The target is Activator of Hsp90 ATPase homologue 1/2-like C-terminal domain-containing protein, from Bacteroidota.

Target sequence: MKKLRFEKQINAPAQKVWDVLWSDESYSEWTQHFSPGSKMIVNEWKVGGTAKFVDADGKMGMINTITSLNEPYELIFSAKGVIKDGAEDYDSEEVKKAIGAQEGYELSEVDGATTLTGFVEAMPEYEEHMRYGFEKGFEEVKKLAEK

Starting antibody Fv, numbered sequentially along each chain: VH: QVQLQQSGAELVKPGASVKLSCKASGYTFTDFRIYWVKQRPGQGLEWIGEISPRFDLTNFNEKFKSKATLTVDKSSSTAYMQLSSLTSEDSAVYYCTRSATFDYWGQGTLVTVSA VL: DIQMTQSPASLSVSVGETVTITCRASENKVAIVAWYQQKQGKSPQLLVYANFMLADGVPSRFSGSGSGTQYSLKINSLQSEDFGSYYCQHDDLDTITFGGGTKLEIK

This is the structural model for those sequences.
């Protein structure tokens, strides 16, 4: 696993950036370069809640536990399963290699402007896909938040 | 079934403008961006720009920023591209395509610029 | 501006052969490459995205590979329906750029 880190300066308050990151409409917009039409489904917005990143057809995705939540400053996920061919998989050997991989978002606001920091732990073969998704995605977050 | 239906061929004079349409069906129009691509005869593909139907946000290839204007009509699920100040260099097939992976393509619209 | 140099420009091959088409980026930036097939008189169709991910419905005889500045599309056991033109595509975070294309003709 490699830990990847991304940073974006955004001329908007942290709450505005947070709302862009996690609102259904804008979530799909900034995550499109990972998977077009993607969405996040959250059962409860609290530590211990389940958050699923799902493709447009519901066939592929990631299943995470929320391990830290301090709106609008921090949200951290820990991987617990995948969706493959529409089925949830928590137990296969491939999933076991990824269980506990972190994905996190931290916002720091100074004078009405926000530094958005993201990090993800990813298998080396997915590094370029993750870089592309986050680099393009955080640029979209900036555009939407600064409107 | 996702479908992008483009407007018919255009024969136009130099210096004129043309507005091409791309009508989407089979999916929620506001969930995906529309991208526009140019293909001249015997040449490859060029990205023109993109538009977010939900947010009216555009990005352009710098080469086309003054040539093309992108808009959408959400009520008819239709994207538009206007090409201005046409020259013979603008004679091409123009495609619309959906999403960052270009997963579905329209059939293309032939624009011929002729004196 | 990043340029994508695609080779070969054209290729005449027999059914059953294995072919490789390459694409080289002029710079090593964020390197995500997609591959498209365009049959005569038709729109392009997505084959591979994110360097190696097959699009839905694409036969497994197609595969993408590469990293850094060099990327390849491989077609194993070529079929008669595979003739047409092939394009690579790169997004450098500012501009989407296509390779010049490869025309694949079946003998």
């Amino acid at each position: 696993m490699k830990k990847l880190r991304f940073e974006k300066q955004i001329n908007a308050p942290a709450q505005k950036v947070w709302d862009v990151l996690w609102s259904d409409e804008s979530y799909s917009e900034w995550t499109q370069h990972f998977s077009p039409g993607s969405k996040m489904i959250v059962n409860e917005w609290k530590v211990g809640g389940t958050a699923k990143f799902v493709d447009a057809d519901g066939k592929m995705g990631m299943i995470n536990t929320i391990t830290s939540l301090n709106e609008p400053y921090e949200l951290i996920f820990s991987a617990k399963g995948v969706i493959k061919d529409g089925a949830e998989d928590y137990d296969s050997e491939e999933v076991k290699k990824a269980i506990g991989a972190q994905e996190g978002y931290e916002l720091s606001e100074v004078d009405g402007a926000t530094t958005l920091t993201g990090f993800v732990e990813a298998m080396p073969e997915y590094e370029e896909h993750m870089r592309y998704g986050f680099e393009k995605g955080f640029e979209e977050v900036k555009k939407l938040a600064e409107k | 079934q996702v479908q992008l239906q483009q407007s018919g061929a255009e024969l136009v004079k130099p210096g004129a403008s043309v507005k091409l349409s791309c009508k989407a069906s089979g999916y929620t129009f506001t969930d995906f961006r529309i991208y526009w691509v140019k293909q001249r005869p015997g040449q490859g593909l060029e990205w023109i720009g993109e538009i977010s139907p939900r947010f009216d946000l555009t990005n352009f290839n710098e080469k086309f920023k003054s040539k093309a204007t992108l808009t959408v009509d959400k009520s008819s699920s239709t994207a538009y591209m206007q090409l201005s100040s046409l020259t013979s260099e603008d004679s091409a097939v123009y495609y619309c395509t959906r999403s960052a992976t270009f997963d579905y393509w329209g059939q293309g619209t032939l624009v011929t610029v002729s004196a | 501006d990043i340029q994508m140099t695609q080779s070969p420009a054209s290729l005449s091959v027999s059914v059953g052969e294995t072919v490789t088409i390459t694409c080289r980026a002029s710079e090593n930036k964020v390197a995500i490459v997609a591959w498209y097939q365009q049959k005569q008189g038709k729109s392009p169709q997505l084959l591979v995205y994110a360097n190696f991910m097959l699009a839905d419905g694409v036969p497994s005889r197609f595969s993408g590979s590469g990293s850094g500045t060099q990327y390849s599309l491989k077609i194993n056991s070529l079929q008669s329906e595979d003739f047409g033109s092939y394009y690579c595509q790169h997004d450098d975070l500012d501009t989407i750029t296509f390779g010049g294309g490869t025309k694949l003709e079946i003998k």

Every structure and binding outcome here comes from computation, not from experiment.

## Heavy Ser99

Q: Heavy Ser99, in CDR-H3, rests against Pro36 in a target loop. What does p.Ser99Arg do?

A: Predicted binding is sharply reduced. Arginine only grazes Pro36, and heavy Thr101 loses its contact with that proline too. A long, charged side chain probably fits poorly where the two loops meet. The starting sequence remains the working design.

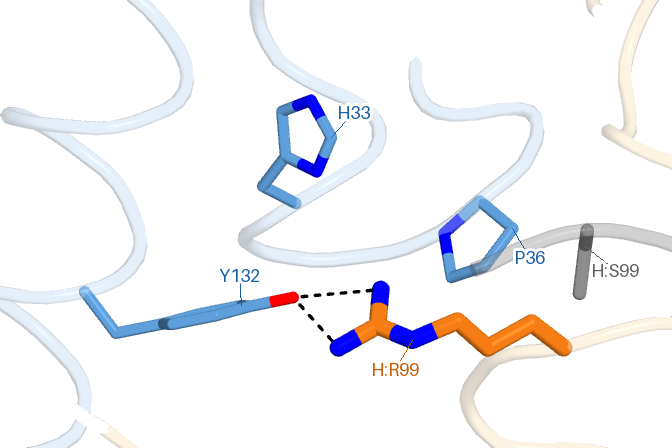
Heavy p.Ser99Arg near target His33, Pro36 and Tyr132, with the old side chain gray, the new one orange and target residues blue. Only one of the repeated predictions is pictured each time, with dashes for its possible hydrogen bonds; the text follows the consensus of the predictions, so the two can differ.

## Light Val30

Q: Light Val30, in CDR-L1, lies against Tyr132 on a target helix. How does p.Val30Pro fare?

A: Computed binding goes down, so valine stays. Proline touches target Glu135 instead of Tyr132, and light Ala50 comes away from target His129. Proline's constrained backbone may shift the loop off the tyrosine.

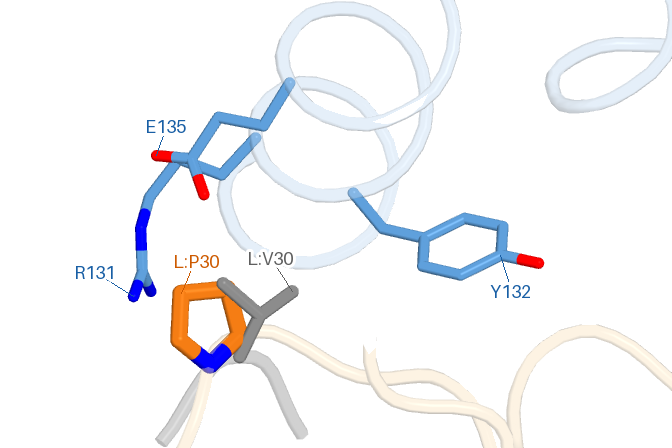
Light p.Val30Pro with target Arg131, Tyr132 and Glu135.

## Light Leu93

Q: In CDR-L3, light Leu93 contacts target Glu135 and Lys136. What happens with p.Leu93Phe?

A: This variant is predicted to bind more weakly and is set aside. Phenylalanine keeps those contacts and reaches target Tyr132, while heavy Asp31 gains a salt bridge to target Lys39. However, light Val30 loses Tyr132, which suggests the ring displaces a useful neighbor.

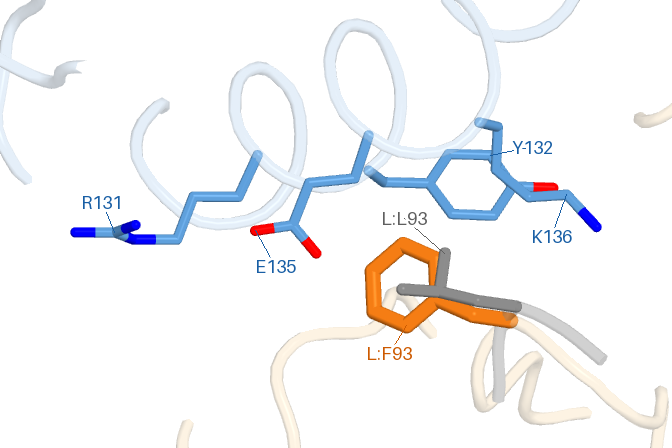
Light p.Leu93Phe with target Arg131, Tyr132, Glu135 and Lys136.

## Heavy Tyr35

Q: Heavy Tyr35, in CDR-H1, only brushes target Gln32 and His33. What follows from p.Tyr35Asn?

A: Predicted affinity is lower, and tyrosine is retained. Asparagine has no lasting contact with the target. So little contact is lost that the ring may matter mainly as support for the surrounding antibody loops.

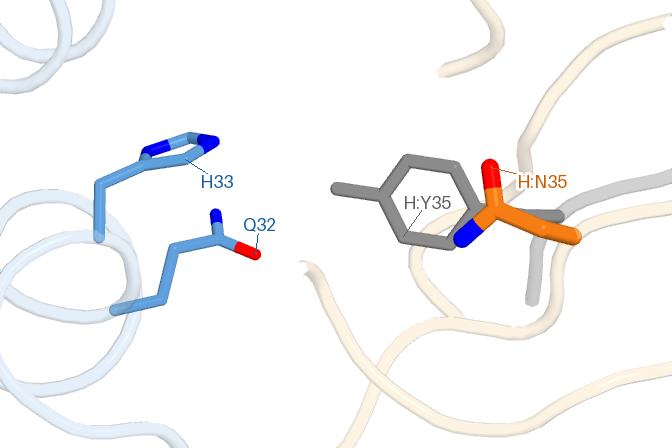
Heavy p.Tyr35Asn with target Gln32 and His33.

## Heavy Ala100

Q: Heavy Ala100, in CDR-H3, sits against target His33. How does p.Ala100Phe compare?

A: Predicted binding is improved, and this variant becomes the working design. Phenylalanine contacts target Gln32, His33, Pro36 and Tyr132, apparently filling a space between helices that alanine's methyl group cannot.

Elsewhere, heavy Asp31 forms a salt bridge with target Lys39, and light Asp56 is no longer close to the like-charged target Asp57. Heavy Thr101 lets go of target Pro36, and light Ala50 of target His129.

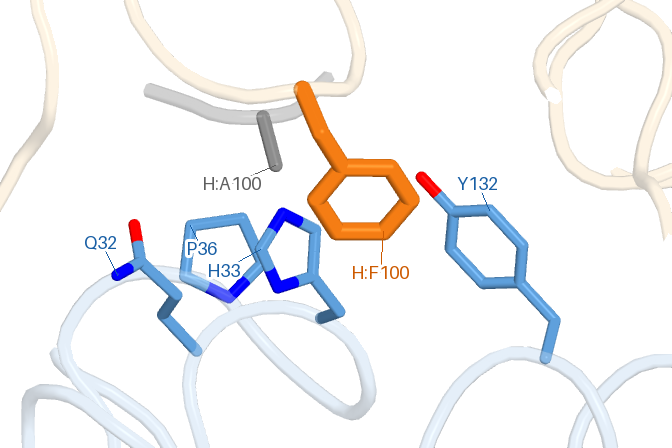
Heavy p.Ala100Phe with target Gln32, His33, Pro36 and Tyr132.

## Light Ile32

Q: In the working design, light Ile32 of CDR-L1 leans on target Tyr132. What is the effect of p.Ile32Leu?

A: Computed binding goes up, so leucine joins heavy Phe100 in the working design. It touches target His129 as well as Tyr132. His129 also gains a backbone hydrogen bond with light Ala50 and a contact with light Phe52. Leucine is the same size as isoleucine but branches farther from the backbone, which may let the light chain settle better against this helix.

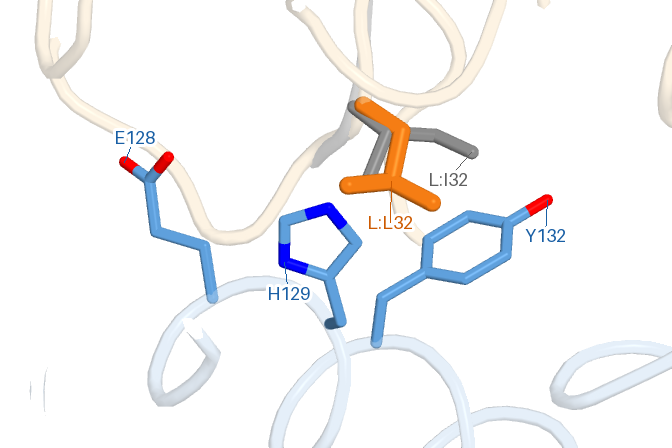
Light p.Ile32Leu with target Glu128, His129 and Tyr132.

## Light Val30 again

Q: Light Val30 now contacts both Arg131 and Tyr132 of the target. What does p.Val30Ile do?

A: Predicted binding is unchanged, and valine stays. Isoleucine touches the same residues. Unlike proline, it preserves valine's branched shape and backbone freedom, and its extra carbon seems to find nothing more to grip.

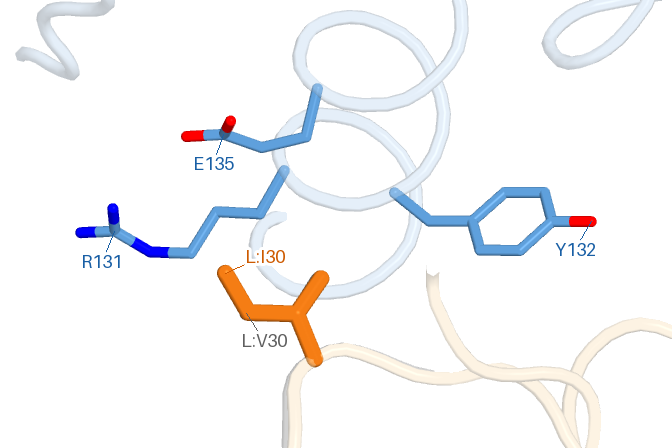
Light p.Val30Ile with target Arg131, Tyr132 and Glu135.

## Heavy Asp56

Q: Heavy Asp56, in CDR-H2, makes no consistent contact with the target. How does p.Asp56Gly fare?

A: Predicted affinity holds about level, so the replacement is not adopted. Glycine makes no stable contact either. Neither the charge nor the added flexibility appears to matter much here.

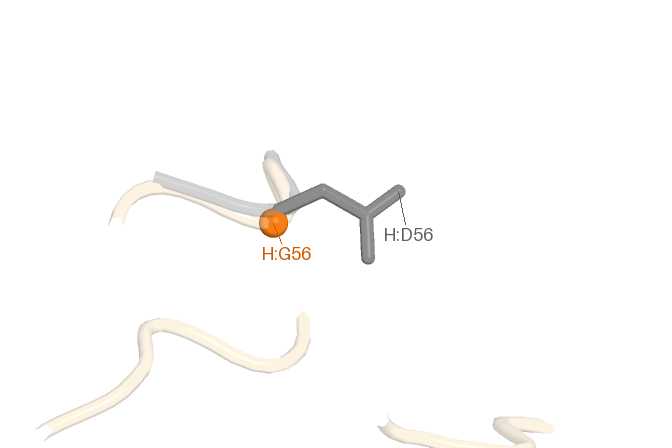
Heavy p.Asp56Gly, with no target residue near enough to draw.

## Light Asp94

Q: Light Asp94, in CDR-L3, has no regular partner on the target. What comes of p.Asp94Glu?

A: Computed binding stays about the same, and aspartate remains. Glutamate carries the same charge on a longer side chain but still does not engage the target, which probably explains the result.

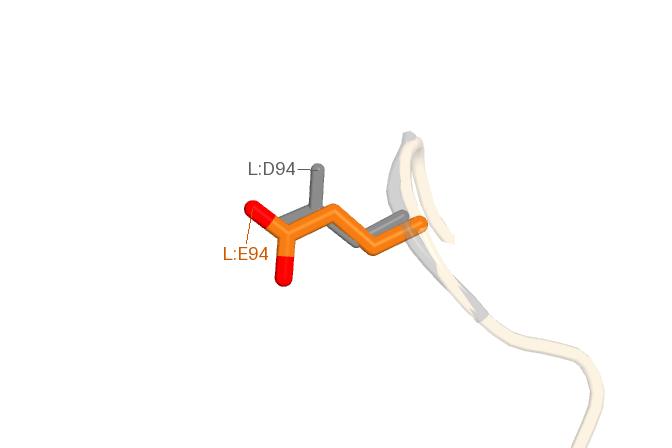
Light p.Asp94Glu, with no target residue in range to show.

## Heavy Phe100

Q: Heavy Phe100 nestles among target Gln32, His33, Pro36 and Tyr132. What happens with p.Phe100Tyr?

A: Predicted binding is essentially unchanged, and the working design keeps phenylalanine. Tyrosine holds His33, Pro36 and Tyr132 but loses Gln32. The aromatic ring seems to do the work, with the hydroxyl tolerated but bringing no net benefit.

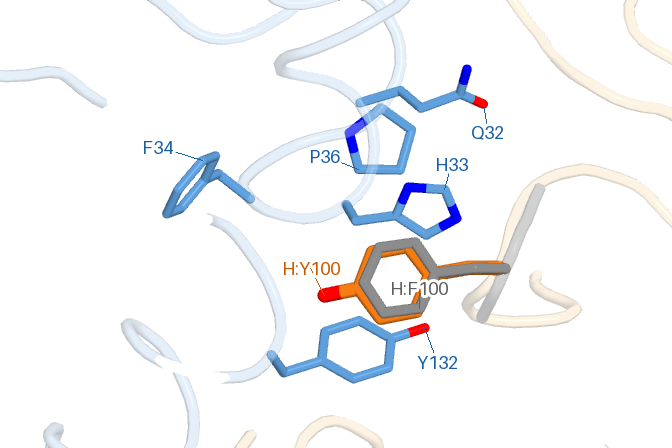
Heavy p.Phe100Tyr with target Gln32, His33, Phe34, Pro36 and Tyr132.

## Heavy Arg33

Q: Heavy Arg33, in CDR-H1, forms salt bridges with target Glu29 and Glu140, and both touches and hydrogen bonds to target Gln32. How does p.Arg33Lys compare?

A: Predicted affinity is about the same, so arginine stays. Lysine keeps the Glu140 bridge, still lies against Gln32 and hydrogen bonds to target His33 instead. Heavy Arg54 takes over the bridge to Glu29. Both glutamates still have positive partners, which may be why the exchange is tolerated.

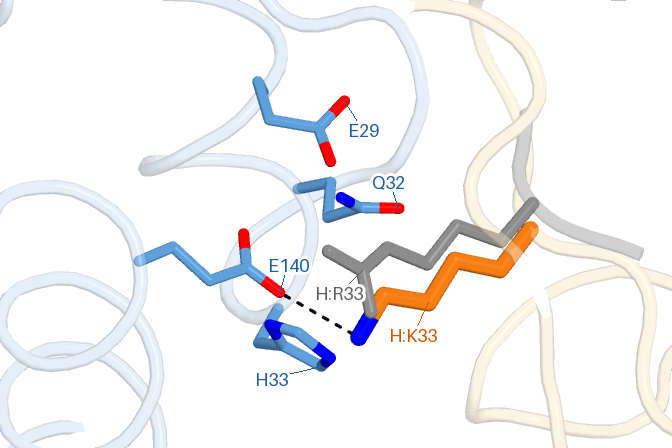
Heavy p.Arg33Lys with target Glu29, Gln32, His33 and Glu140.

## Heavy Phe100 again

Q: Heavy Phe100 still spans target Gln32, His33, Pro36 and Tyr132. What does p.Phe100Pro do?

A: The variant is predicted to bind far more weakly and is dropped. Proline retains only Pro36. Heavy Ser99 loses its own contact with Pro36, and target Gly37 passes from heavy Phe32 to heavy Asp31. Proline probably both empties the space that an aromatic ring fills and distorts CDR-H3.

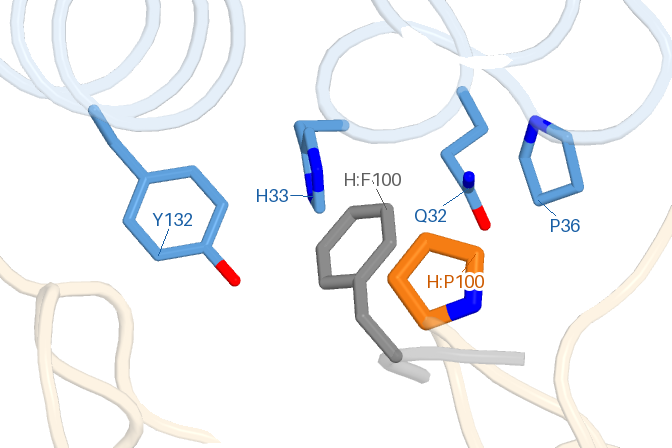
Heavy p.Phe100Pro with target Gln32, His33, Pro36 and Tyr132.

## Heavy Phe32

Q: Heavy Phe32, in CDR-H1, covers the target loop residues Pro36, Gly37 and Ala56. What follows from p.Phe32Leu?

A: Computed binding barely moves, and phenylalanine is kept. Leucine touches only Pro36. This suggests that hydrophobic contact with the proline is enough here, and that Gly37 and Ala56 contribute little.

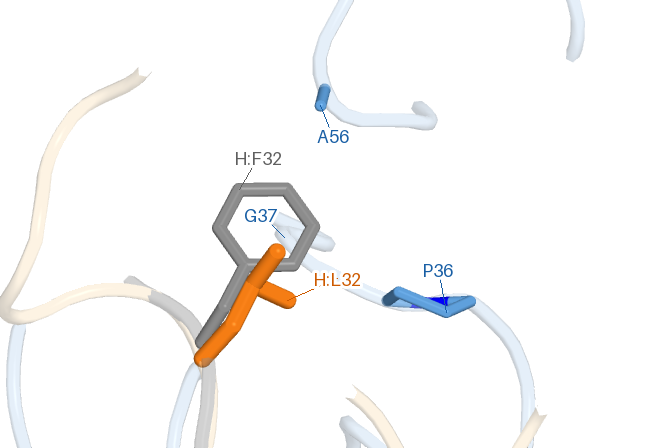
Heavy p.Phe32Leu with target Pro36, Gly37 and Ala56.

## Heavy Phe55

Q: Heavy Phe55, in CDR-H2, lies against target Glu25, Ser26, Glu29 and Leu144, with a backbone hydrogen bond to target Lys147. How does p.Phe55Met fare?

A: Predicted binding is reduced, so the working design stands. Methionine touches the same helical residues, but the Lys147 bond disappears. A flat, rigid ring may brace the loop here better than a flexible side chain does.

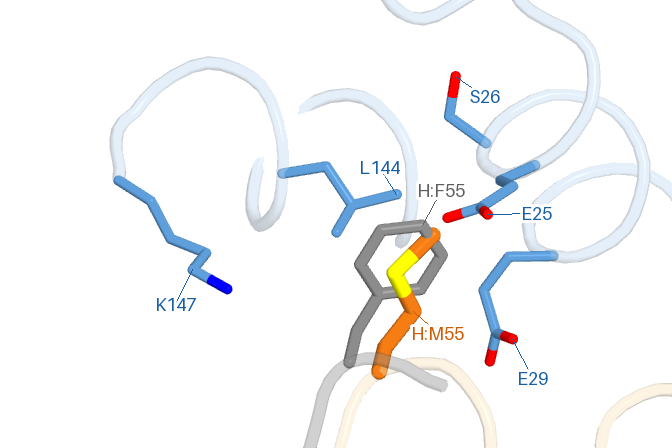
Heavy p.Phe55Met with target Glu25, Ser26, Glu29, Leu144 and Lys147.

## Heavy Arg54

Q: Heavy Arg54, in CDR-H2, rests on target Glu25. What is the effect of p.Arg54His?

A: Predicted affinity is lower, and arginine remains. Histidine also touches Glu25, so the contacts do not explain the difference. One possibility is that a shorter, mostly neutral side chain loses the general attraction to the acidic patch around target Glu25 and Glu29.

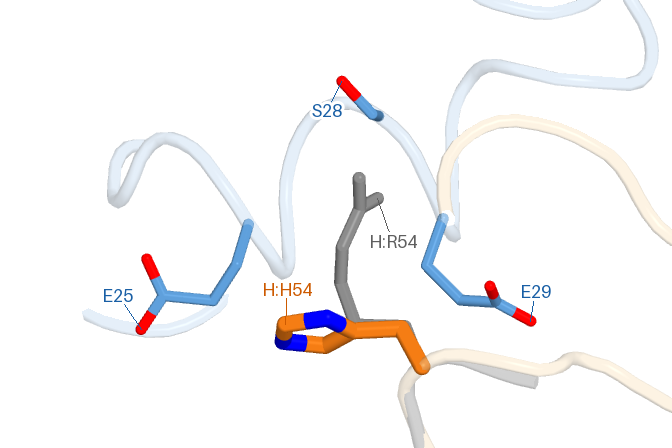
Heavy p.Arg54His with target Glu25, Ser28 and Glu29.

## Light Ala31

Q: Light Ala31, in CDR-L1, makes only glancing contact with target Glu128 and Tyr132. What happens with p.Ala31Met?

A: Computed binding goes down, and alanine stays. Methionine reaches target Arg131 and Tyr132, and light Leu93 also picks up Tyr132. But light Val30 loses that tyrosine, while target His129 loses both its hydrogen bond with light Ala50 and its contact with light Phe52. The added bulk seems to push the light chain out of its close fit.

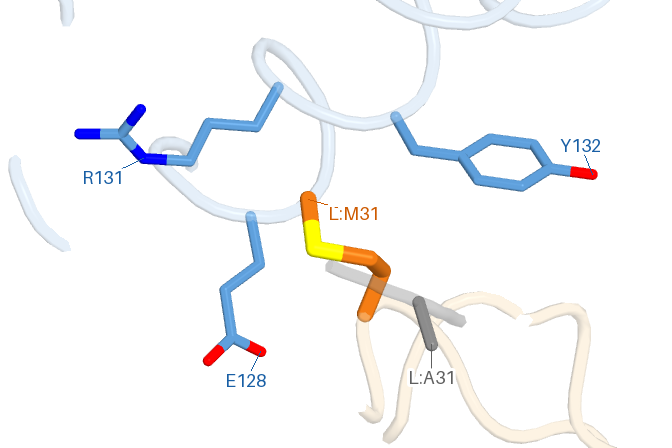
Light p.Ala31Met with target Glu128, Arg131 and Tyr132.

## Light Ala50

Q: Light Ala50, in CDR-L2, shares a backbone hydrogen bond with target His129. How does p.Ala50Thr compare?

A: This variant is predicted to bind more weakly and is not carried forward. Threonine presses against His129 without the hydrogen bond, and light Phe52 loses its contact with the histidine. The branched side chain probably hinders the close approach that alanine allows.

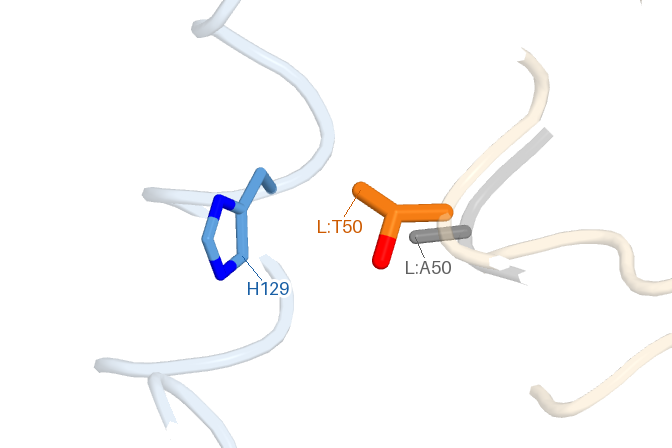
Light p.Ala50Thr with target His129.

## What the target wants

The best design overall carries heavy p.Ala100Phe and light p.Ile32Leu. Its predicted affinity is higher than that of the starting antibody, and its interface is modelled with confidence.

Final sequence: VH: QVQLQQSGAELVKPGASVKLSCKASGYTFTDFRIYWVKQRPGQGLEWIGEISPRFDLTNFNEKFKSKATLTVDKSSSTAYMQLSSLTSEDSAVYYCTRSFTFDYWGQGTLVTVSA VL: DIQMTQSPASLSVSVGETVTITCRASENKVALVAWYQQKQGKSPQLLVYANFMLADGVPSRFSGSGSGTQYSLKINSLQSEDFGSYYCQHDDLDTITFGGGTKLEIK

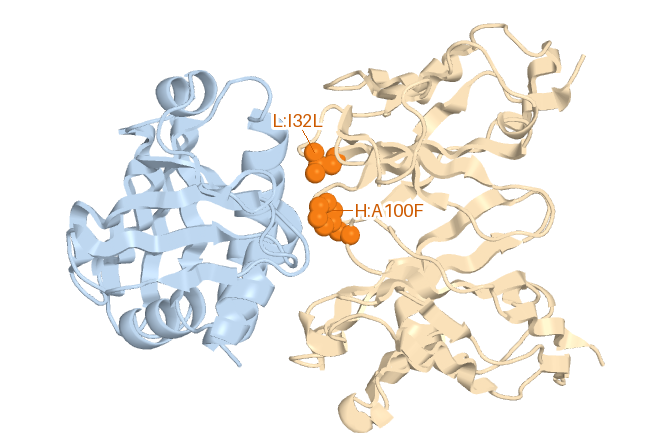
The final complex, with the target pale blue, the antibody pale orange and the side chains that differ from the start as orange spheres.

The predictions favor an aromatic ring, phenylalanine or tyrosine, at heavy 100, set against target His33, Pro36 and Tyr132. Around it, they favor serine over arginine at heavy 99, tyrosine over asparagine at heavy 35, and either phenylalanine or leucine at heavy 32.

The target's acidic face appears to suit positive side chains: arginine or lysine at heavy 33 near Glu29 and Glu140, and arginine rather than histidine at heavy 54 beside Glu25. Next door, heavy 55 does better with phenylalanine than with methionine.

Along the target helix bearing His129 and Tyr132, shape seems to count for more than size. The predictions favor leucine at light 32, valine or isoleucine at light 30, and alanine at light 31 and 50. Light Asp91 also pairs with target Tyr132 and Lys136, though no variant tests it.

The replacements to avoid are proline at heavy 100 or light 30 and extra bulk at heavy 99 or light 31, 50 and 93. At those light positions, a larger side chain makes new contacts while its neighbors lose theirs, and computed binding goes down.